# A helical minibinder against an HK97 gp10 family phage protein

The binder covers a surface of the HK97 gp10 family phage protein made up of a short aromatic-rich helix, the arginine-bearing loops on either side, and neighbouring strands. All structures and binding effects here are computed, and none of the binders has been made or assayed.

Target sequence: MGFKVTLLGRARLERRLNAIPKATKELVKKDMEQIAQQIVDKMKAIVPVDTGELRNSIGWTWGRPPKGSTAFAVAKNTLGSEMTLTIYAGNEATLVRSANGRRPYLQKAWIVEFGTSRTPAQPYFRPVWKTERKRVKSKVRSAVRKAVKATQ

Starting binder: MSIKEMVKKLSKKERKKLMEILDDLIYDILYLMQVLATYFPEDEEAEEMGKILEKDHEIAMKILKELKKLE

Here is the predicted structure of the unmutated complex.
């Protein structure tokens, strides 16, 4: 979401967010973790299984995802934390080379989601994200509003 | 004019050549999307470019699908 805050409006928002109690920030963080886990679980439930390597590579983390993975979604903690939550898939074991051998490796995570000339798409992220994105935004907005109200 | 109508106007040689081009183009689009998502996941400009690339991929896949029907 590319919603820009003006420089002056950003400073006012930052001051209000910095006043939010630590305990409230931890509750918002926990909610984000629970939602991320639900998304990962749903992705694992519908991802095509061959050897299981792609399914097992699906995860979430705070901060930088594992080496060789690719990010499907990134959510920033808007309560002043520098931490971001990343939903990721793939690792070095799921890299696939082009048929002609002249191009860099693609992630099977992307090949399965979007498809190539040789592989039909079997999306496992976009359908889950479409339904969960609205819930994530609503829950984060509600938690921030509740936290800001509690400091007034 | 639909993609189906456009590809039917091509010769067999032209369709084969276009499929070869699309094969490479589809791979490259996906690779760029992967690079943006891997190395610039928090960058808003990269996110916007990724959305553009996703639409480009969709169009390329549609054209390829119609070409394969005539193969």
């Amino acid at each position: 979401m590319g919603f820009k805050v003006t420089l002056l409006g950003r400073a006012r928002l930052e001051r209000r967010l910095n006043a939010i109690p630590k305990a409230t920030k931890e509750l918002v963080k926990k909610d984000m973790e629970q939602i991320a886990q639900q998304i990962v679980d749903k992705m694992k439930a519908i991802v095509p299984v061959d050897t299981g390597e792609l399914r097992n590579s699906i995860g979430w983390t705070w901060g930088r995802p594992p080496k060789g993975s690719t990010a499907f979604a990134v959510a920033k903690n808007t309560l002043g934390s520098e931490m971001t939550l990343t939903i990721y898939a793939g690792n070095e074991a799921t890299l696939v080379r082009s048929a002609n051998g002249r191009r860099p490796y693609l992630q099977k995570a992307w090949i399965v989601e979007f498809g190539t000339s040789r592989t039909p798409a079997q999306p496992y992220f976009r359908p889950v994200w479409k339904t969960e994105r609205k819930r994530v935004k609503s829950k984060v907005r509600s938690a921030v509003r509740k936290a800001v109200k509690a400091t007034q | 004019m639909s993609i189906k109508e456009m590809v039917k106007k091509l010769s067999k040689k032209e369709r084969k050549k276009l499929m070869e081009i699309l094969d490479d183009l589809i791979y490259d689009i996906l690779y760029l999307m992967q690079v943006l998502a891997t190395y610039f996941p928090e960058d808003e400009e990269a996110e916007e470019m990724g959305k553009i690339l996703e639409k480009d991929h969709e169009i390329a896949m549609k054209i390829l699908k119609e070409l394969k029907k005539l193969e």

The binder's second and third helices face the target, with Trp110 and Phe114 of the target near the middle of the interface. Each step mutates the incumbent, the best design so far, and is compared with it.

1. Ala37Val/Pro41Gln is predicted to bind worse and is dropped. In the second helix, Ala37 touches the target's Trp110, while valine also reaches Met1, Gly2, Ala71 and Phe72. Gln41, in the following loop, settles against the target's Val74. However, the binder's Gln34 and Glu42 lose hydrogen bonds, so the added bulk may disturb the fit.

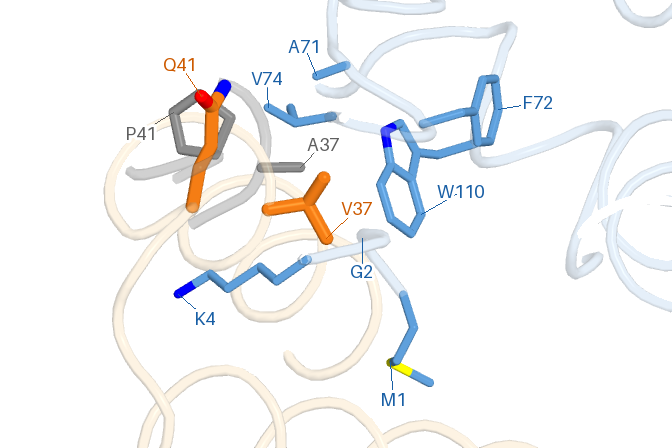
Ala37Val/Pro41Gln near the target's Ala71, Phe72, Val74 and Trp110, with old side chains gray, new ones orange and target residues blue. Each close-up shows one of several predicted models, with close polar atoms joined by dashes; the discussion ignores those that don't recur across predictions.

2. Tyr27Leu is predicted to bind better and becomes the incumbent. This second-helix tyrosine lies along the target's Ser98, Arg103, Pro104 and Leu106, hydrogen-bonding to the Pro104 backbone. Leucine gives up that bond, keeps Arg103 and Leu106, and adds Thr116. The binder's Asp28 gains a salt bridge to the target's Arg102, suggesting that a smaller side chain lets this loop sit more favorably.

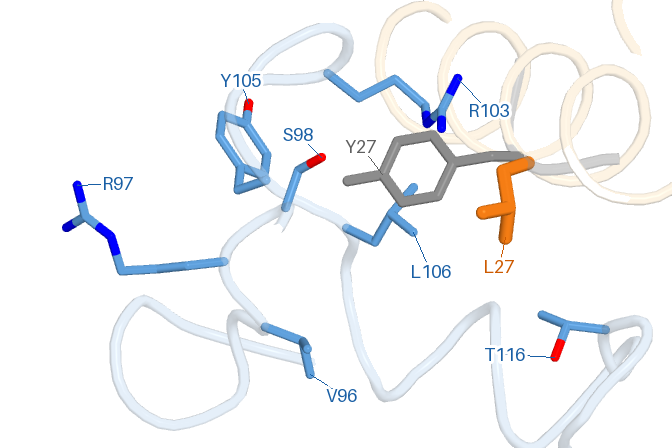
Tyr27Leu beside the target's Arg103, Leu106 and Thr116.

3. Predicted binding is worse for Met33Gln/Tyr39Phe, which is discarded. Met33 spans the target's Trp110 and Phe114, but the polar glutamine keeps only Trp110. Phe39, also in the second helix, lacks the hydroxyl that bonded to the target's Tyr105. Either loss could be responsible.

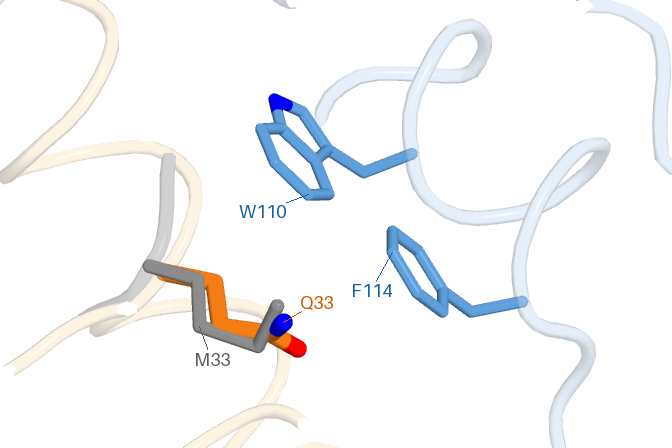
Met33Gln beside the target's Trp110 and Phe114.

4. Met33Phe/Glu58Lys is also predicted to bind worse and is set aside. Phe33 retains both aromatic partners, and position 58, in the third helix, has no lasting target contact either way. Hydrogen bonds from the binder's Ala37 and Thr38 to the target's Ala71 and Thr70 disappear, perhaps because a rigid ring fits less easily than methionine.

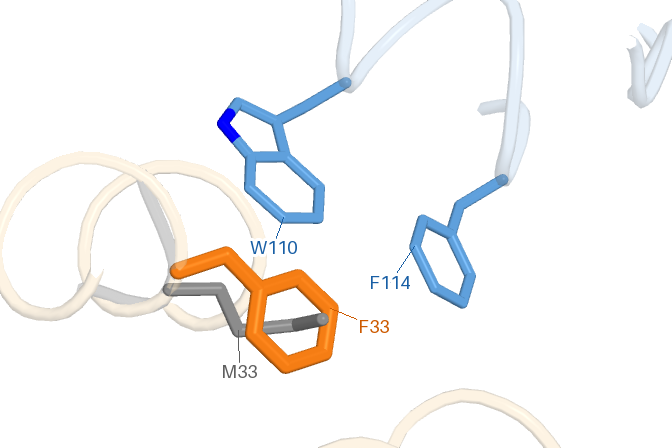
Met33Phe against the target's Trp110 and Phe114.

5. With Ala37Asp/Met61Gln, predicted binding is far worse, and the incumbent stays. Asp37 brings a charge against the target's Phe3 and Trp110, where shedding water is probably costly. In the third helix, Gln61 trades nonpolar contact with the target's Thr116 for a hydrogen bond to its backbone. The two effects cannot be separated.

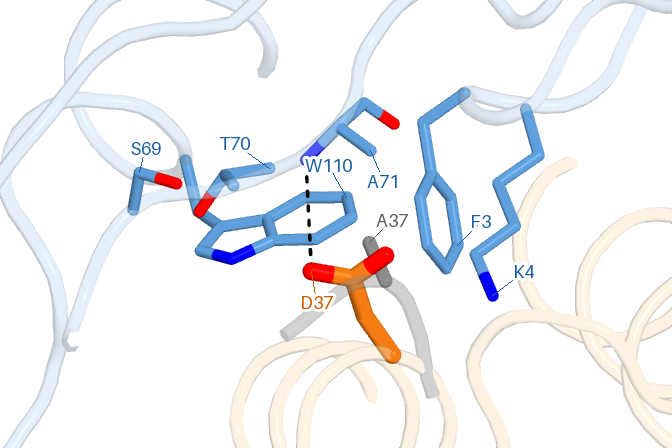
Ala37Asp among the target's Phe3, Thr70, Ala71 and Trp110.

6. Gly50Met/Asp56Met is predicted to bind better and is carried forward. Both sites lie in the third helix. Met50 reaches the target's Trp110, which glycine does not, while position 56 stays out of the interface. The extra nonpolar contact may help, as may methionine's greater helix propensity at either site.

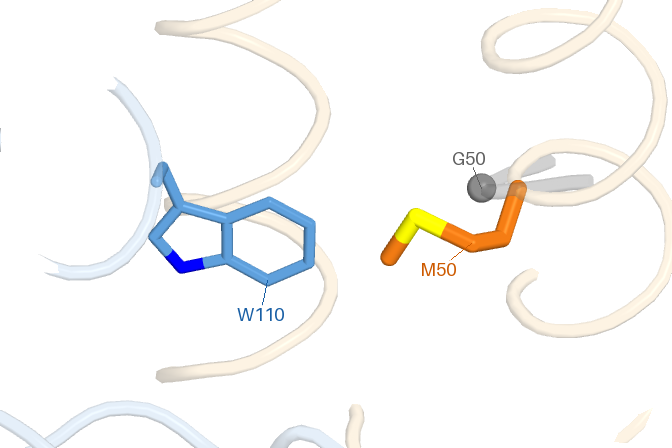
Gly50Met beside the target's Trp110.

7. Leu27Tyr/Met61Gln gives worse predicted binding and is rejected. Tyr27 recovers its bond to the target's Pro104 backbone, and Gln61 again bonds to the Thr116 backbone. The binder's Asp24 and Asp28, however, lose their salt bridges to the target's Arg102. This agrees with step 2, although Gln61 may share the cost.

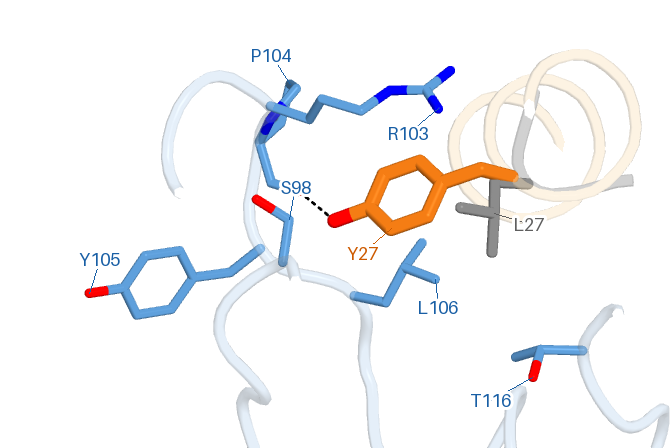
Leu27Tyr beside the target's Ser98, Arg103, Pro104 and Leu106.

8. Leu30Asn/Glu54Ile is predicted to bind worse and is not kept. Leu30, in the second helix, rests on the target's Phe114, whereas asparagine touches Trp110 and bonds to the Gly115 backbone. Ile54, in the third helix, preserves contact with Phe114 but removes an acid near the target's Arg126. A polar amide plausibly makes a poor cover for this aromatic patch.

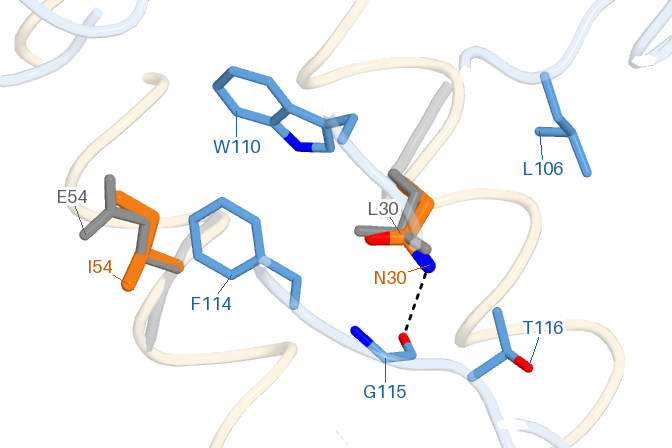
Leu30Asn/Glu54Ile around the target's Trp110, Phe114 and Gly115.

9. For Asp23Asn/Glu42Arg the prediction is worse binding, leaving the incumbent in place. Asn23, in the second helix, keeps the hydrogen bond to the target's Ser117. In the loop, Arg42 loses glutamate's bond to the target's Thr84 and approaches Arg64. Repulsion is a likely cost, despite a new salt bridge from the binder's Glu44 to the target's Lys76.

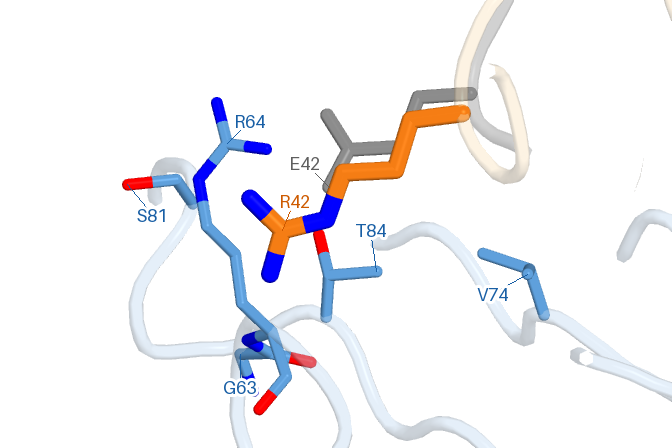
Glu42Arg near the target's Arg64 and Thr84.

10. Ile26Val/Leu64Gln is predicted to bind better and takes over as incumbent. Ile26, in the second helix, only grazes the target's Gly115 and Thr116, while valine sits against Thr116. In the third helix, Gln64 largely releases leucine's contact with the target's Ser117. The binder's Leu27 and Leu30 now reach the target's Ile111, suggesting closer nonpolar seating, though neither mutation can be credited alone.

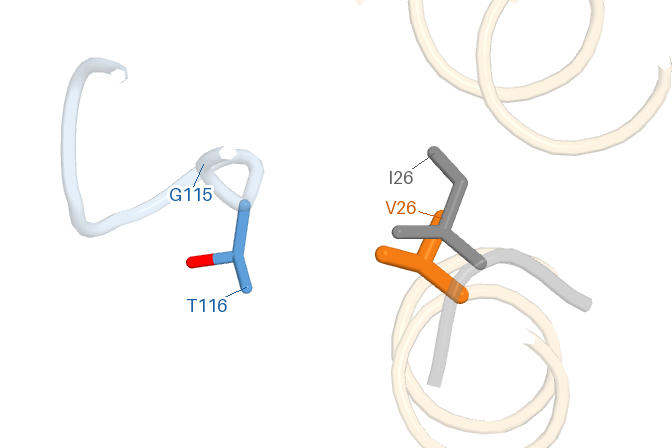
Ile26Val beside the target's Gly115 and Thr116.

11. Glu58Lys/Lys68Leu is predicted to bind about equally well, so the incumbent remains. Position 58 still has no lasting partner. Near the end of the third helix, Leu68 gives up lysine's hydrogen bond to the target's Ser117 backbone. That bond appears dispensable, unless Lys58 compensates indirectly.

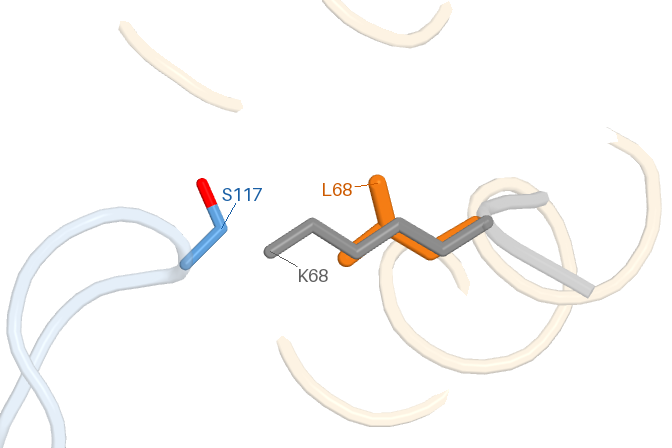
Lys68Leu near the target's Ser117.

12. Tyr31Ile/Met61Ala is predicted to bind far worse and is dropped. Tyr31, in the second helix, covers the target's Arg103 through Leu106, but isoleucine misses Tyr105. Ala61 is too short to reach the target's Gly115 and Thr116. The binder's Leu27 also loses the target's Leu106 and Ile111, so shrinking both side chains seems to loosen the wider interface.

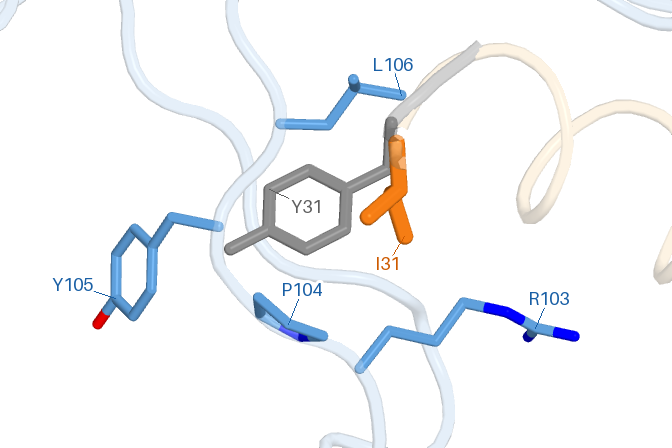
Tyr31Ile along the target's Arg103, Pro104, Tyr105 and Leu106.

13. Predicted binding is far worse with Glu42Met/Glu54Trp, which is discarded. The glutamates form salt bridges with the target's Lys76 and Arg126, respectively. Met42 instead lies against the target's Gly63, Arg64 and Thr84, and Trp54 against Phe114 and Arg126. These contacts apparently cannot replace the charge pairs, and the binder's Leu27 and Leu30 both leave the target's Ile111.

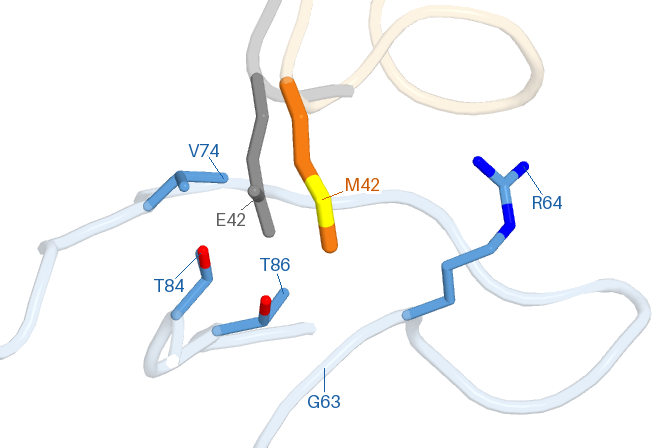
Glu42Met near the target's Gly63, Arg64 and Thr84, with the old binder laid onto the new pose.

14. Lys68Glu is predicted to bind worse and is rejected. Glutamate loses the bond to the target's Ser117 backbone, and the distant salt bridge between the binder's Glu42 and the target's Lys76 lapses. Both losses also occur in step 11 without a net penalty, so the negative charge itself may be unfavorable. The contacts do not show why.

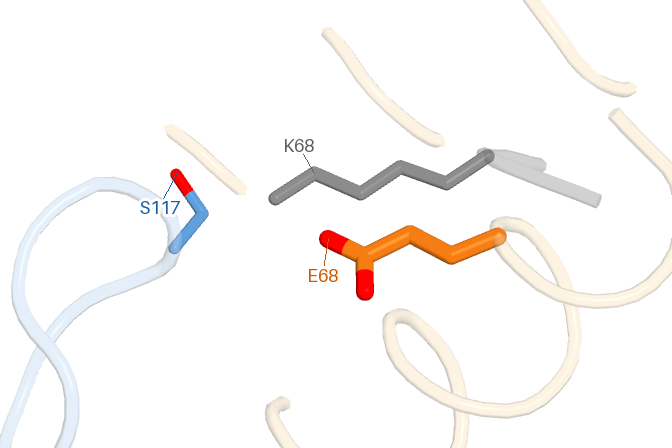
Lys68Glu near the target's Ser117.

15. Leu27Trp/Thr38Glu yields worse predicted binding, and the incumbent stands. Trp27 extends to the target's Val96, Arg97 and Ser98 and bonds to the Pro104 backbone. As with tyrosine, the binder's Asp28 loses its bridge to the target's Arg102. Glu38, in the second helix, forfeits threonine's hydrogen bonds to the target's Thr70 and Ala71, another plausible cost.

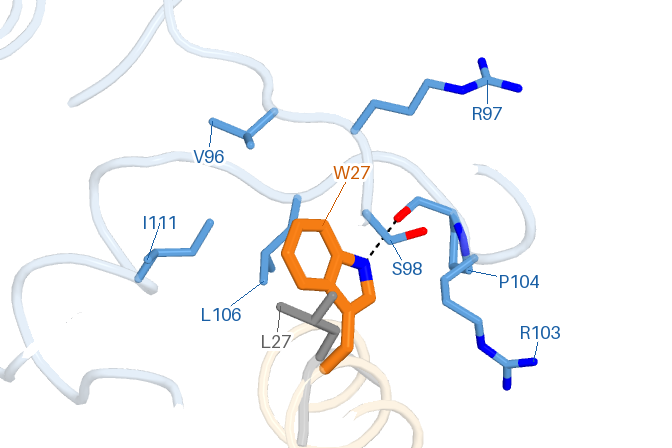
Leu27Trp among the target's Val96, Arg97, Ser98, Pro104 and Leu106.

16. Leu27Pro/Gln64Met is predicted to bind far worse and is not kept. Pro27 retains the target's Arg103 but loses Leu106 and Ile111, while Met64 restores contact with Ser117. Proline lacks a backbone amide hydrogen and probably distorts the second helix, consistent with the binder's Asp28 and Tyr31 also losing partners.

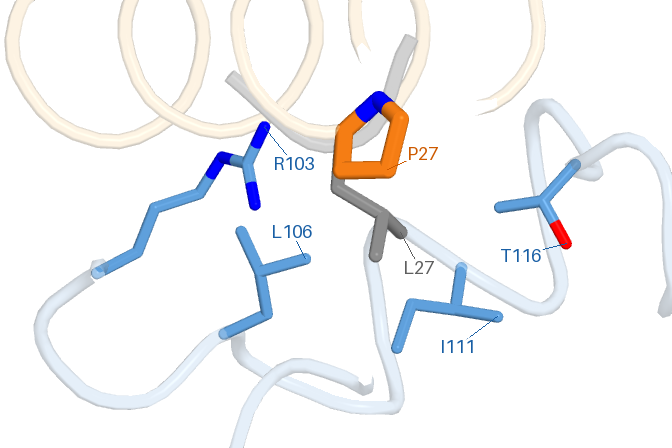
Leu27Pro near the target's Arg103, Leu106 and Ile111.

The best design is the incumbent from step 10, carrying Ile26Val/Tyr27Leu/Gly50Met/Asp56Met/Leu64Gln. It is predicted to bind far better than the start, with a confidently modelled interface, although Met50 no longer holds a steady contact with the target's Trp110.

Final binder: MSIKEMVKKLSKKERKKLMEILDDLVLDILYLMQVLATYFPEDEEAEEMMKILEKMHEIAMKIQKELKKLE

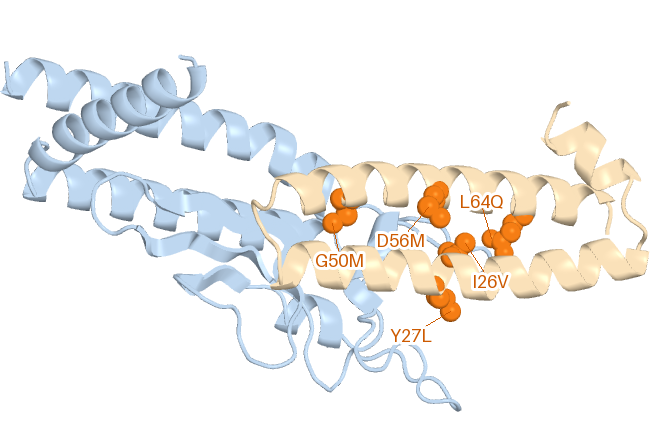
The final complex, with the target pale blue, the binder pale orange and side chains that differ from the start as orange spheres.

The predictions favor a nonpolar center of moderately sized side chains. The binder's Leu27, Leu30, Met33 and Ala37 cover the target's Leu106, Trp110, Ile111 and Phe114, while its Val26 and Met61 meet Thr116 and its Tyr31 lies along the Arg103 loop.

Around this center, they favor acids at binder positions 24, 28, 42 and 54, facing the target's Arg102, Arg103, Lys76 and Arg126. Hydrogen bonds from the binder's Asp23, Gln34, Thr38 and His57 complete the interface.

They disfavor tyrosine at binder position 27 and glutamate at 68. On the weaker evidence of paired mutations, they also argue against tryptophan or proline at 27, polar residues at 30 and 33, larger residues at 37, shrinking 31 and 61, and replacing the acids at 42 and 54.